# Reading an Antibody Interface on an XRE Family Transcriptional Regulator

Target, an XRE family transcriptional regulator (possibly one domain of it): MSGEESTRLARALIEFREAEGISERELARRTWLSEATIRTFERDRGDLPTPTVARSFEEVLGWAPGSIKTAPSEAMGREASADSPMDLE

Starting antibody Fv, heavy and light variable domains: VH: EVQLQQSGTVLARPGTSVKMSCKASGYTFAYYDMHWVKQRPGQGLEWIGSIYPYSGETNYKQKFKGKAKLTAVTSASTAYMEVNSLTNEDSAVYYCTRFTTGYGLDYWGQGTLVTVSA VL: DIQMTQTTSSLSASLGDRVTIGCRASQDIDDHLNWYQQKPDGAVRLLIYYTDELASGVPSRFSGSGSGTHFSLTISNLEQEDIGTYFCHQGTVDSSTFGSGTKLEIK

Here is the predicted structure of the unmutated complex.
């Protein structure tokens, strides 16, 4: 379940960059995030973004708020908490 | 066409609270963070905190935790800040400003002057 | 916390001058650096975002440069309307820091 959510985000970010013809650096600029953060979510190691990072992605991707499942900011890279229209618990 | 209209000047006594408003128009209020910034007379700009109206999630600079309280009423497109236990150090102009990903603090309210005096 | 330093607190120049205002970050901020202009009446506007991008409606005589920890704002052909205080800024929704400001006056 959380693997599906992280994969959905990674795919969306890569597809957006390819459709726009932009680099990871330019996506980092548009999202106001670091290049390292962009790489983290594009490489899809199962991590979920913090709420702050998710909002940046939602805004740039044109998705409604809450579309991206999140983890607590201190818990990035740990077991993700569920927060879902997708019932991931 | 984005506008942030703030409430009027407040004259307050020490130890009381003030609640000020920031009414937004020209955009979808719930989808953009609202920030608050303090400026004491003759001083620079100091970030207080932010609220995301869609969720109500807030962030505060450490010194303002417990001092300022940020709220939002999405149906009224209005953000609020309450500052409690007023002292002379709270006499300032307070700005609301919208955060837009990729641009930063791109629209500013006109400011609310708060004067705390005995 | 990231500190933003503007060592020049005030600056006096003549109409038509080229003016440069500096800003330093205490650590690398990945070029997420904005400039804000505060007019004498207190009105604040975004001037430049992401180090060197002009905000909507900002004249091309304004420019920004820098990277990492050292940034500058340049105003060419100084005009009377450019009087005000200029703040550099870094941060997002969960942490934000302004420089102390540089007040620009016309001789």
């Amino acid at each position: 379940m959380s693997g599906e959510e992280s994969t959905r985000l990674a795919r969306a970010l890569i597809e957006f960059r390819e459709a726009e013809g932009i680099s990871e650096r330019e996506l980092a600029r548009r999202t106001w995030l670091s290049e390292a953060t962009i790489r983290t979510f594009e490489r899809d190691r199962g991590d979920l973004p913090t709420p702050t990072v998710a909002r940046s992605f939602e805004e740039v991707l044109g998705w409604a708020p809450g579309s991206i499942k999140t983890a607590p900011s201190e818990a990035m890279g740990r077991e993700a908490s569920a927060d879902s229209p997708m019932d991931l618990e | 066409e984005v506008q942030l209209q703030q409430s009027g000047t407040v004259l307050a006594r020490p130890g009381t609270s003030v609640k000020m408003s920031c009414k937004a128009s020209g955009y979808t209020f719930a989808y953009y963070d609202m920030h608050w910034v303090k400026q004491r007379p003759g001083q620079g700009l100091e970030w207080i905190g932010s609220i995301y109206p869609y969720s109500g999630e807030t962030n505060y600079k450490q010194k303002f935790k417990g001092k300022a309280k940020l709220t939002a009423v999405t149906s009224a497109s209005t953000a609020y800040m309450e500052v409690n236990s007023l002292t002379n150090e709270d006499s300032a102009v307070y700005y609301c400003t919208r955060f837009t990903t990729g641009y930063g603090l791109d629209y500013w309210g006109q400011g609310t002057l708060v004067t705390v005096s005995a | 916390d990231i500190q933003m330093t503007q060592t020049t607190s005030s600056l006096s120049a003549s109409l038509g001058d080229r003016v440069t205002i500096g800003c330093r970050a205490s650590q690398d901020i990945d070029d997420h650096l904005n400039w804000y202009q505060q007019k004498p009446d207190g009105a604040v506007r975004l001037l430049i975002y992401y180090t060197d991008e002009l905000a909507s409606g900002v004249p091309s005589r304004f420019s920004g440069s820098g990277s990492g920890t050292h940034f500058s704002l340049t105003i060419s052909n100084l005009e009377q309307e450019d009087i005000g205080t200029y703040f550099c800024h870094q941060g997002t929704v969960d942490s934000s820091t302004f420089g102390s400001g540089t007040k620009l006056e016309i001789k």

The site combined several kinds of surface. One helix offered the positively charged Arg25, Arg29 and Arg30, and led into a loop with Trp32, Leu33 and Ser34. Nearby lay Pro51, Thr52 and Arg55, the acidic Glu58 and Glu59, and a turn at Pro65 and Gly66. Antibody residues are called heavy or light below; the others belong to the target. Numbering runs sequentially along each chain, not by an antibody scheme.

Both the complexes and the binding outcomes described here were computed from models, and none was measured in a laboratory.

## Heavy D33I/Y103K

This variant paired a mutation in CDR-H1 with one in CDR-H3. It was predicted to bind much more tightly than the starting antibody, and became the working design. The start had no credible modeled pose, so there were no earlier contacts to compare. In the new model, heavy Ile33 rested against the target's Thr52, while heavy Lys103 made only marginal contact with Trp32. Replacing a charged side chain with a nonpolar one may have helped at position 33, but the two mutations were not separated.

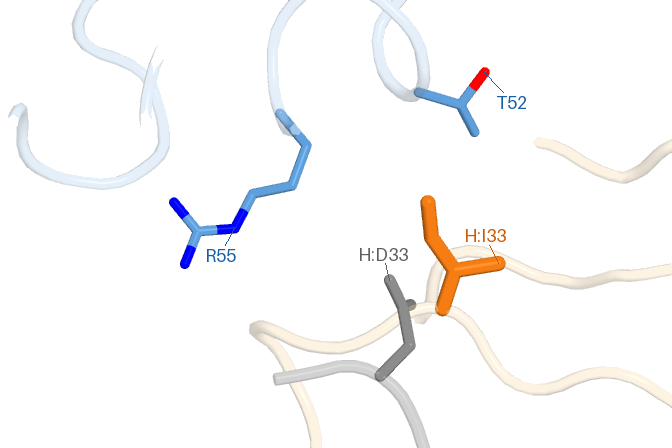
Heavy D33I, with the old side chain in gray, the new one in orange and the target's Thr52 and Arg55 in blue. Only one of the repeated predictions is pictured each time, with dashes for its possible hydrogen bonds; only those that persist from model to model count as bonds in the text.

## Heavy K103Y/G104I/light V93P

These three mutations, two in CDR-H3 and one in CDR-L3, brought a large predicted loss, and the working design stayed as it was. In that design, light Val93 shared a backbone-to-backbone hydrogen bond with the target's Trp32 and packed against Leu33 and Thr52. Heavy Lys103 and Gly104 only grazed Trp32. The variant gave no reliable pose. Proline stiffens the backbone, so it may have disturbed the bond at light 93, though the heavy mutations could also have contributed.

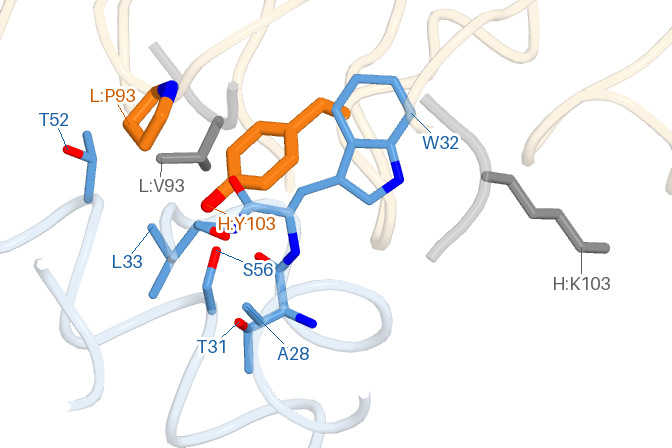
Light V93P and heavy K103Y, with the variant laid onto the earlier design's pose, near the target's Trp32, Leu33 and Thr52.

## Light D31Y

Swapping this CDR-L1 aspartate for tyrosine left predicted binding about the same, and the mutation was not kept. Light Asp31 had formed a salt bridge with the target's Arg29; Tyr31 touched only the edge of Arg25. The pose shifted, and light Tyr50 lost its hydrogen bond to Trp32. Tyrosine lacks the negative charge needed for the salt bridge, yet the contacts do not explain why the loss cost so little.

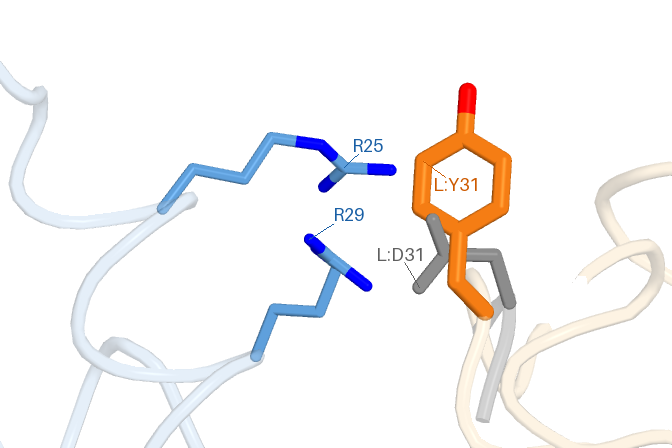
Light D31Y beside the target's Arg25 and Arg29.

## Heavy Y52R/light G91D

With an arginine in CDR-H2 and an aspartate in CDR-L3, the variant was predicted to bind much more weakly, so the working design was unchanged. Heavy Tyr52 had packed against the target's Pro51, Thr52 and Arg55, and light Gly91 had lightly touched Trp32. No dependable pose remained. A positive charge at heavy 52 probably sat poorly near Arg55, but the light mutation prevents a firm assignment.

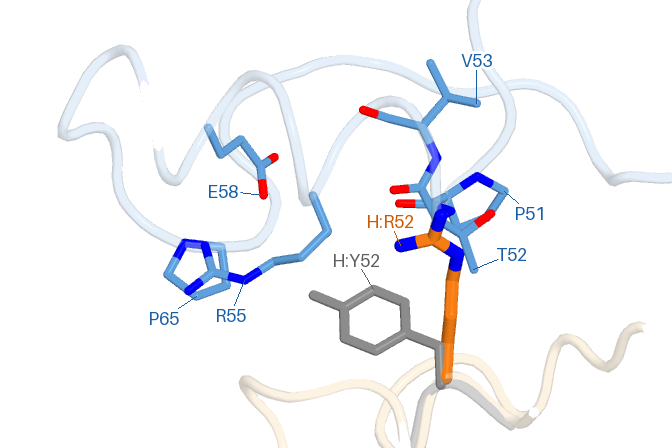
Heavy Y52R, with the variant laid onto the earlier design's pose, near the target's Pro51, Thr52 and Arg55.

## Heavy Y54T/light D31Q/H32F

One CDR-H2 mutation and two in CDR-L1 produced a large predicted loss, and none was carried forward. Heavy Tyr54 had packed on the target's Pro65 and Gly66, whereas Thr54 held no lasting contact. Light Gln31 gave up the salt bridge to Arg29 and merely brushed Arg25; light Phe32 packed on Ala28 and Arg29. As the pose moved, heavy Glu57 lost its packing on Thr52, and light Tyr50 lost hydrogen bonds to Trp32 and the Arg29 backbone. Threonine's smaller size may explain the lost contact at heavy 54, but not necessarily the whole result.

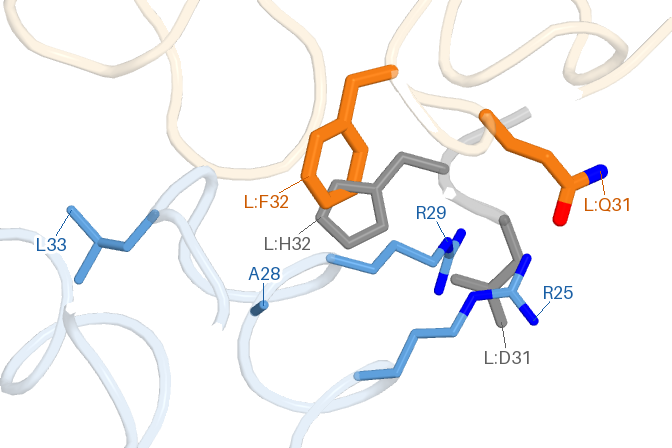
Light H32F and D31Q near the target's Arg25, Ala28, Arg29 and Leu33.

## Heavy Y52H

On its own, this CDR-H2 mutation was predicted to weaken binding greatly, and Tyr52 was retained. His52 packed on the target's Pro51 and Arg55 and gained a hydrogen bond to the Pro51 backbone, but no longer packed on Thr52. The pose shifted too: light Asp30 left Arg25, light Tyr50 lost its hydrogen bond to Trp32, and light His89 stopped packing there. Histidine's smaller, more polar ring may have been a poorer fit than tyrosine.

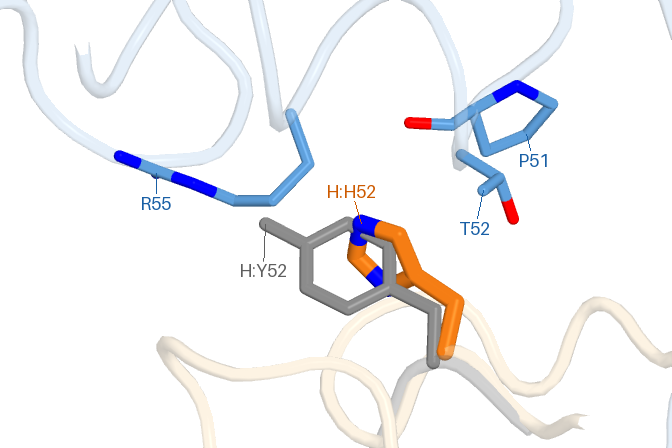
Heavy Y52H, with the old binder laid onto the new pose, near the target's Pro51, Thr52 and Arg55.

## Light N34D/Y50H/D94E

Across CDR-L1, CDR-L2 and CDR-L3, this trio made little difference to predicted binding, and the working design stood. Light Asn34 had packed on the target's Trp32, which Asp34 scarcely met. His50 kept Tyr50's hydrogen bond to the Arg29 backbone and its packing on Arg29, but lost its contacts with Trp32. Glu94 packed on Val53 instead of hydrogen-bonding to Thr52. Heavy Glu57 also left Thr52. Elsewhere, heavy Gly102 gained a backbone-to-backbone bond with Arg30, and light Thr92 packed on Leu33. These gains may have offset the losses.

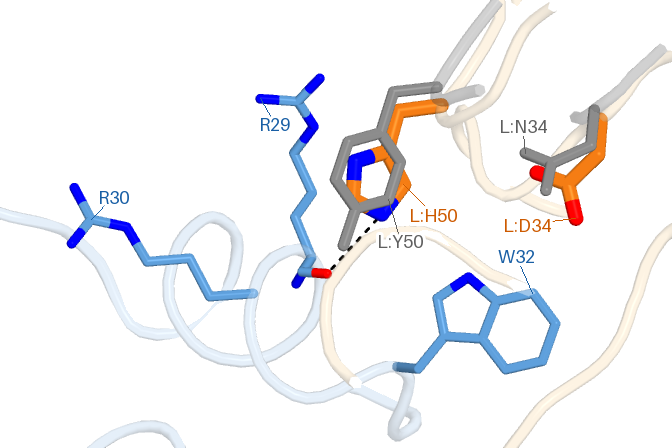
Light Y50H and N34D near the target's Arg29, Arg30 and Trp32.

## Light T92W

This single CDR-L3 mutation was predicted to bind more tightly, and light Trp92 entered the working design. Thr92 had only skimmed the target's Trp32; Trp92 packed against Leu33 and Ser34. In the shifted pose, light Asp31 exchanged its salt bridge with Arg29 for one with Arg25, heavy Tyr54 hydrogen-bonded to the Pro65 backbone, and the light Gly91 backbone bonded to Trp32. Heavy Glu57 lost packing on Thr52, as did light Asp30 on Arg25. Tryptophan's large nonpolar surface likely suited Leu33.

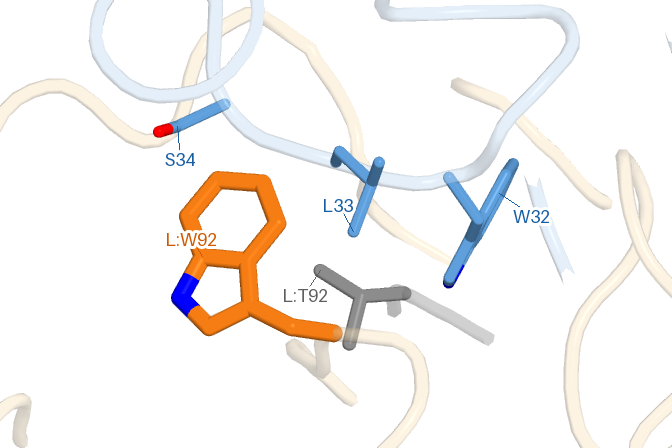
Light T92W near the target's Trp32, Leu33 and Ser34.

## Heavy I33Y/Y52L/F99V

Mutating all three heavy-chain CDRs at once led to a much weaker predicted complex, and the working design held. Tyr33 kept Ile33's packing on the target's Arg55 but lost Thr52. Leu52 barely reached Arg55 and left Pro51, while Val99 gave up Phe99's packing on Trp32 for a slight touch on Glu59. The pose shift brought heavy Tyr31 onto Ala64, Tyr32 onto Glu59 and Thr101 onto Ser56, but cost Tyr54's packing on Gly66 and that of Ser55 and Glu57 on Pro51. Losing aromatic surface at 52 and 99 may have mattered; the three effects cannot be divided.

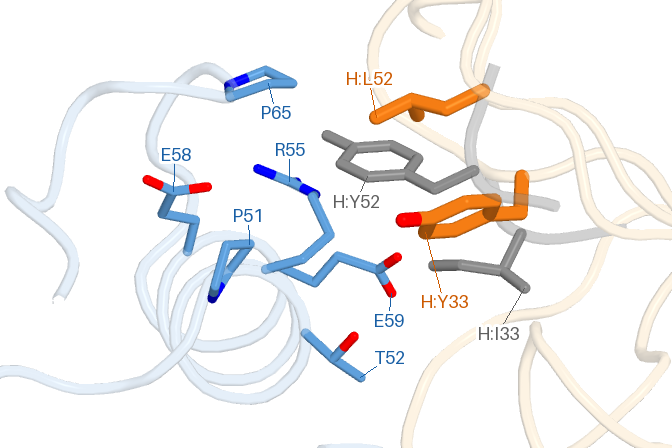
Heavy Y52L and I33Y near the target's Pro51, Thr52 and Arg55.

## Heavy Y52W/light W92D

This CDR-H2 and CDR-L3 pair carried a large predicted loss and was set aside. Heavy Tyr52 had packed on the target's Pro51 and Arg55, and light Trp92 on Leu33 and Ser34; the variant yielded no trustworthy pose. Aspartate is small and charged, so it probably could not replace Trp92's nonpolar contact with Leu33. Whether the larger ring at heavy 52 also did harm remains unresolved.

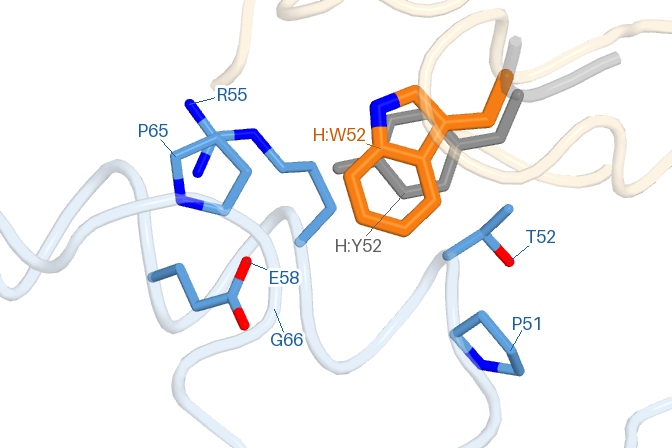
Heavy Y52W near the target's Pro51, Thr52 and Arg55.

## Heavy Y31H

Predicted binding hardly moved with this CDR-H1 mutation, and Tyr31 stayed in place. Both residues packed on the target's Pro65 and made a backbone hydrogen bond to Arg55. Histidine also has an aromatic ring, which may be why it could stand in for tyrosine here.

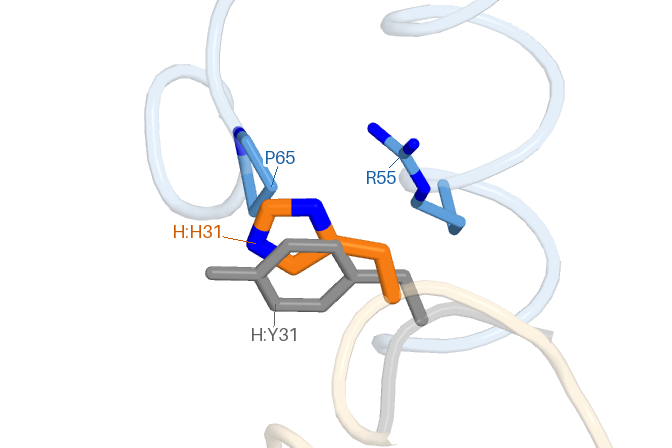
Heavy Y31H near the target's Arg55 and Pro65.

## Heavy I33H/S55T/light D94L

Mutations in CDR-H1, CDR-H2 and CDR-L3 together were predicted to bind much more weakly, leaving the working design intact. It had heavy Ile33 packed on the target's Thr52 and Arg55, heavy Ser55 on Pro51, and light Asp94 on Thr52. The variant had no convincing pose. Histidine's greater polarity may have been unfavorable at heavy 33, but the combination does not isolate it.

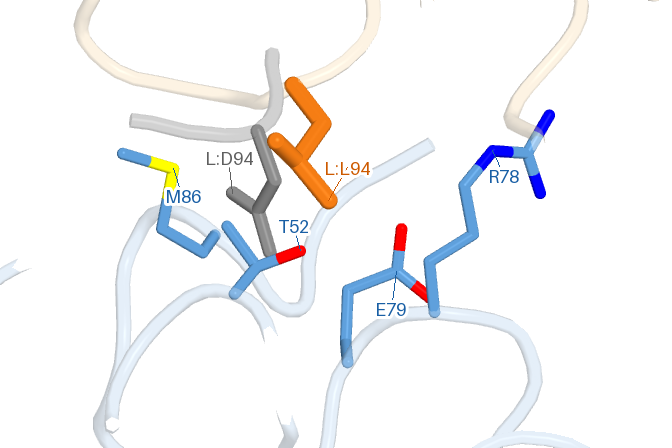
Light D94L near the target's Thr52, Arg78, Glu79 and Met86.

## Heavy S55G/T101I

This CDR-H2 and CDR-H3 pair was predicted to bind about as well as the working design, and was not adopted. Gly55 lost Ser55's packing on the target's Pro51. Ile101 lost Thr101's hydrogen bond to Glu59, but still packed on Thr31 and Glu59 and added Arg55 and Ser56. Light Val93 came away from Leu33 as the pose shifted. The larger isoleucine's extra packing may have compensated for the missing bond.

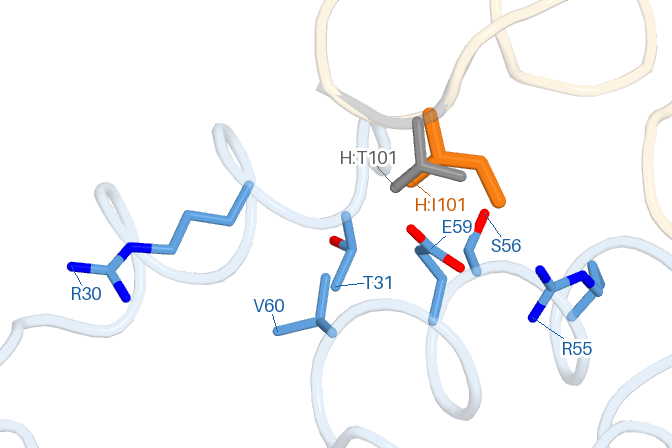
Heavy T101I near the target's Thr31, Arg55, Ser56 and Glu59.

## Heavy E57L/G104V/light N34Y

These mutations in CDR-H2, CDR-H3 and CDR-L1 gave a large predicted loss, and the working design was kept. Heavy Glu57 had hydrogen-bonded to the target's Thr52 and its backbone while packing on Pro51 and Ser73. Heavy Gly104 had grazed Trp32, and light Asn34 had packed on it. No believable pose survived. Leucine's side chain cannot form Glu57's hydrogen bonds, a plausible but unisolated cause.

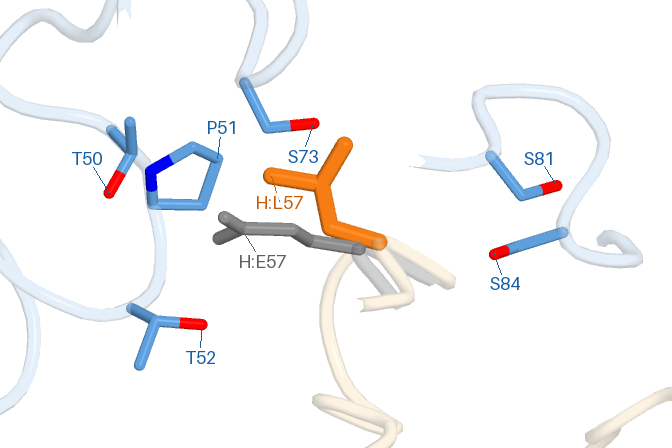
Heavy E57L, with the variant laid onto the earlier design's pose, near the target's Pro51, Thr52 and Ser73.

## Heavy Y54L/G102S/light H32Q

Here two heavy-chain mutations, in CDR-H2 and CDR-H3, joined one in CDR-L1. The variant was predicted to bind more tightly and became the working design. Leu54 still packed on the target's Pro65, but lost Tyr54's packing on Gly66 and its hydrogen bond to the Pro65 backbone. Ser102 lost Gly102's backbone bond with Arg30. Light Gln32 still packed on Trp32, and its hydrogen bond moved from the Ala28 backbone to that of Arg29.

The pose shift put heavy Tyr32 against Glu59, moved heavy Glu57's packing from Pro51 to Thr52, and gave heavy Thr101 a backbone hydrogen bond to Trp32. Light Asp31 lost its salt bridge with Arg25, while light Asp30 no longer sat near the like-charged Glu35. Relief of that repulsion may have contributed, but the gain belongs to the set.

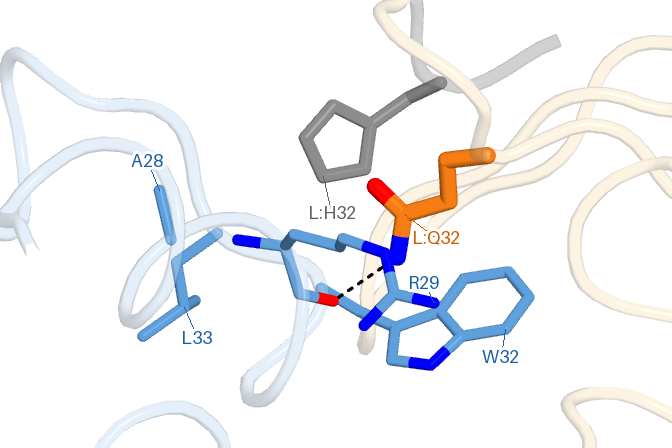
Light H32Q near the target's Ala28, Arg29, Trp32 and Leu33.

## Heavy G104A/light W92Y

Together, these CDR-H3 and CDR-L3 mutations were predicted to weaken binding greatly, so neither was retained. Heavy Ala104 packed on the target's Trp32, where Gly104 had only touched it, and light Tyr92 kept Trp92's packing on Leu33 and Ser34. With the pose shift, heavy Thr101 lost its hydrogen bond to Glu59 and light His89 left Trp32, while heavy Thr71 packed on Glu79. These changes do not clearly explain so large a loss.

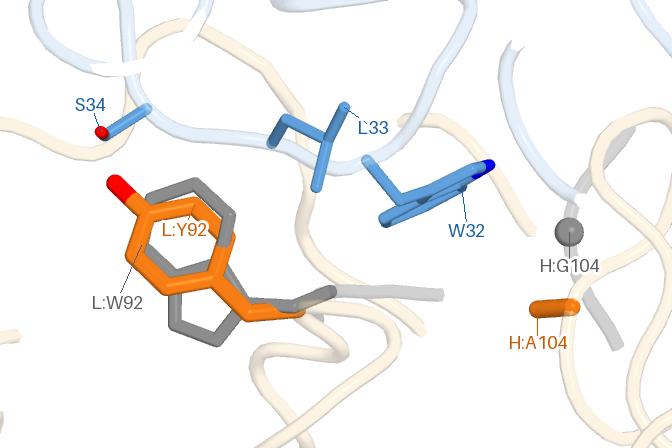
Light W92Y and heavy G104A near the target's Trp32, Leu33 and Ser34.

## Heavy T101H

This CDR-H3 mutation brought no clear change in predicted binding, and Thr101 remained. His101 still packed on the target's Thr31, Trp32, Ser56 and Glu59, but not Val60. It kept the backbone bond to Trp32, lost the one to Glu59, and exchanged its side-chain hydrogen bond to Glu59 for one to Ser56. Heavy Tyr52 gained packing on Thr52 and heavy Glu57 on Pro51; heavy Tyr32 left Glu59, and light Gln32 and His89 left Trp32. Both side chains can hydrogen-bond, which may help explain the tolerance.

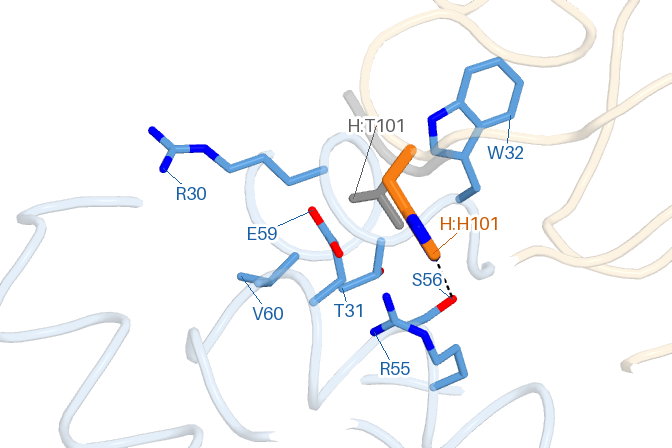
Heavy T101H near the target's Thr31, Trp32, Ser56 and Glu59.

## Heavy Y32H/light H89K

Changing CDR-H1 and CDR-L3 together gave a much weaker predicted binder, and the working design was not replaced. Heavy His32 hydrogen-bonded to the target's Glu59, on which Tyr32 had packed. Light Lys89 found no steady partner, whereas His89 had packed on Trp32. In the shifted pose, heavy Tyr52 and Ser55 left Pro51 and heavy Glu57 lost its bond to the Thr52 backbone. Glu57 did pack on Pro51, and light Gln32 gained hydrogen bonds to the Ala28 and Leu33 backbones. Lysine has no aromatic ring to place against Trp32, a possible factor in a result the pair shares.

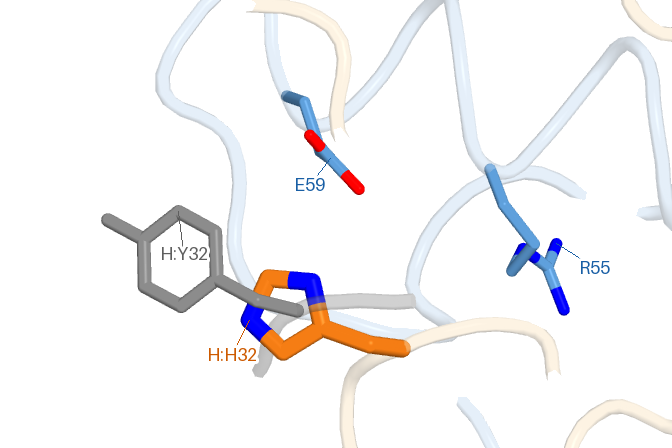
Heavy Y32H near the target's Arg55 and Glu59.

## The Best Design

The best design overall was the heavy Y54L/G102S/light H32Q variant, which also carried heavy D33I/Y103K and light T92W. It was predicted to bind much more tightly than the starting antibody.

Best design, heavy and light variable domains: VH: EVQLQQSGTVLARPGTSVKMSCKASGYTFAYYIMHWVKQRPGQGLEWIGSIYPLSGETNYKQKFKGKAKLTAVTSASTAYMEVNSLTNEDSAVYYCTRFTTSKGLDYWGQGTLVTVSA VL: DIQMTQTTSSLSASLGDRVTIGCRASQDIDDQLNWYQQKPDGAVRLLIYYTDELASGVPSRFSGSGSGTHFSLTISNLEQEDIGTYFCHQGWVDSSTFGSGTKLEIK

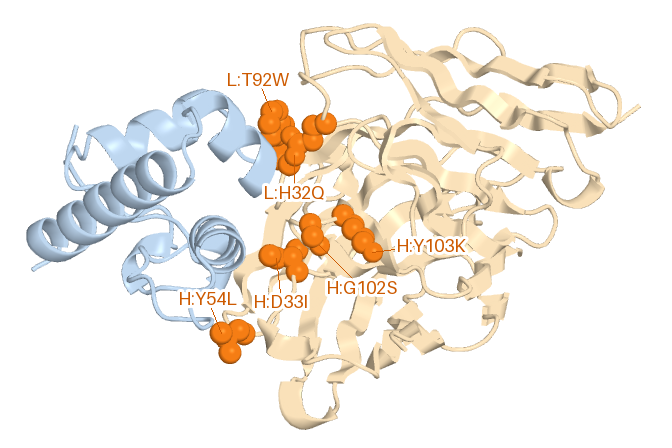
The whole complex, with the target in pale blue, the binder in pale orange and side chains that differ from the start shown as orange spheres.

## What This Target Wants from a Binder

The predictions favored aromatic and nonpolar side chains around the target's Trp32, Leu33 and Pro51. Heavy Tyr52 had the clearest support: histidine alone was predicted to be much worse, and arginine, leucine and tryptophan each appeared in much weaker combinations. Light Trp92 was supported by its own gain over threonine; aspartate and tyrosine there appeared only in losing pairs. Heavy Phe99 and light His89 packed on Trp32, but their replacements were never tested alone.

Around Thr52, the models favored a nonpolar Ile at heavy 33 and a hydrogen-bonding Glu at heavy 57, though both lessons come from combined mutations. Leucine at heavy 54 kept packing on Pro65 within a favorable set. Light Asp28, Asp30 and Asp31 met Arg25 and Arg29 with opposite charge in the best model, yet position 31 tolerated tyrosine in an earlier design.

Some positions looked flexible: heavy 31 accepted histidine, and heavy 101 accepted histidine alone or isoleucine alongside S55G. The predictions gave reason to be wary of arginine at heavy 52, proline at light 93, lysine at light 89, and any side chain larger than glycine at heavy 104. Except for heavy Y52H, every large predicted loss came from mutations made together, so these cautions are best treated as leads for single-mutation tests.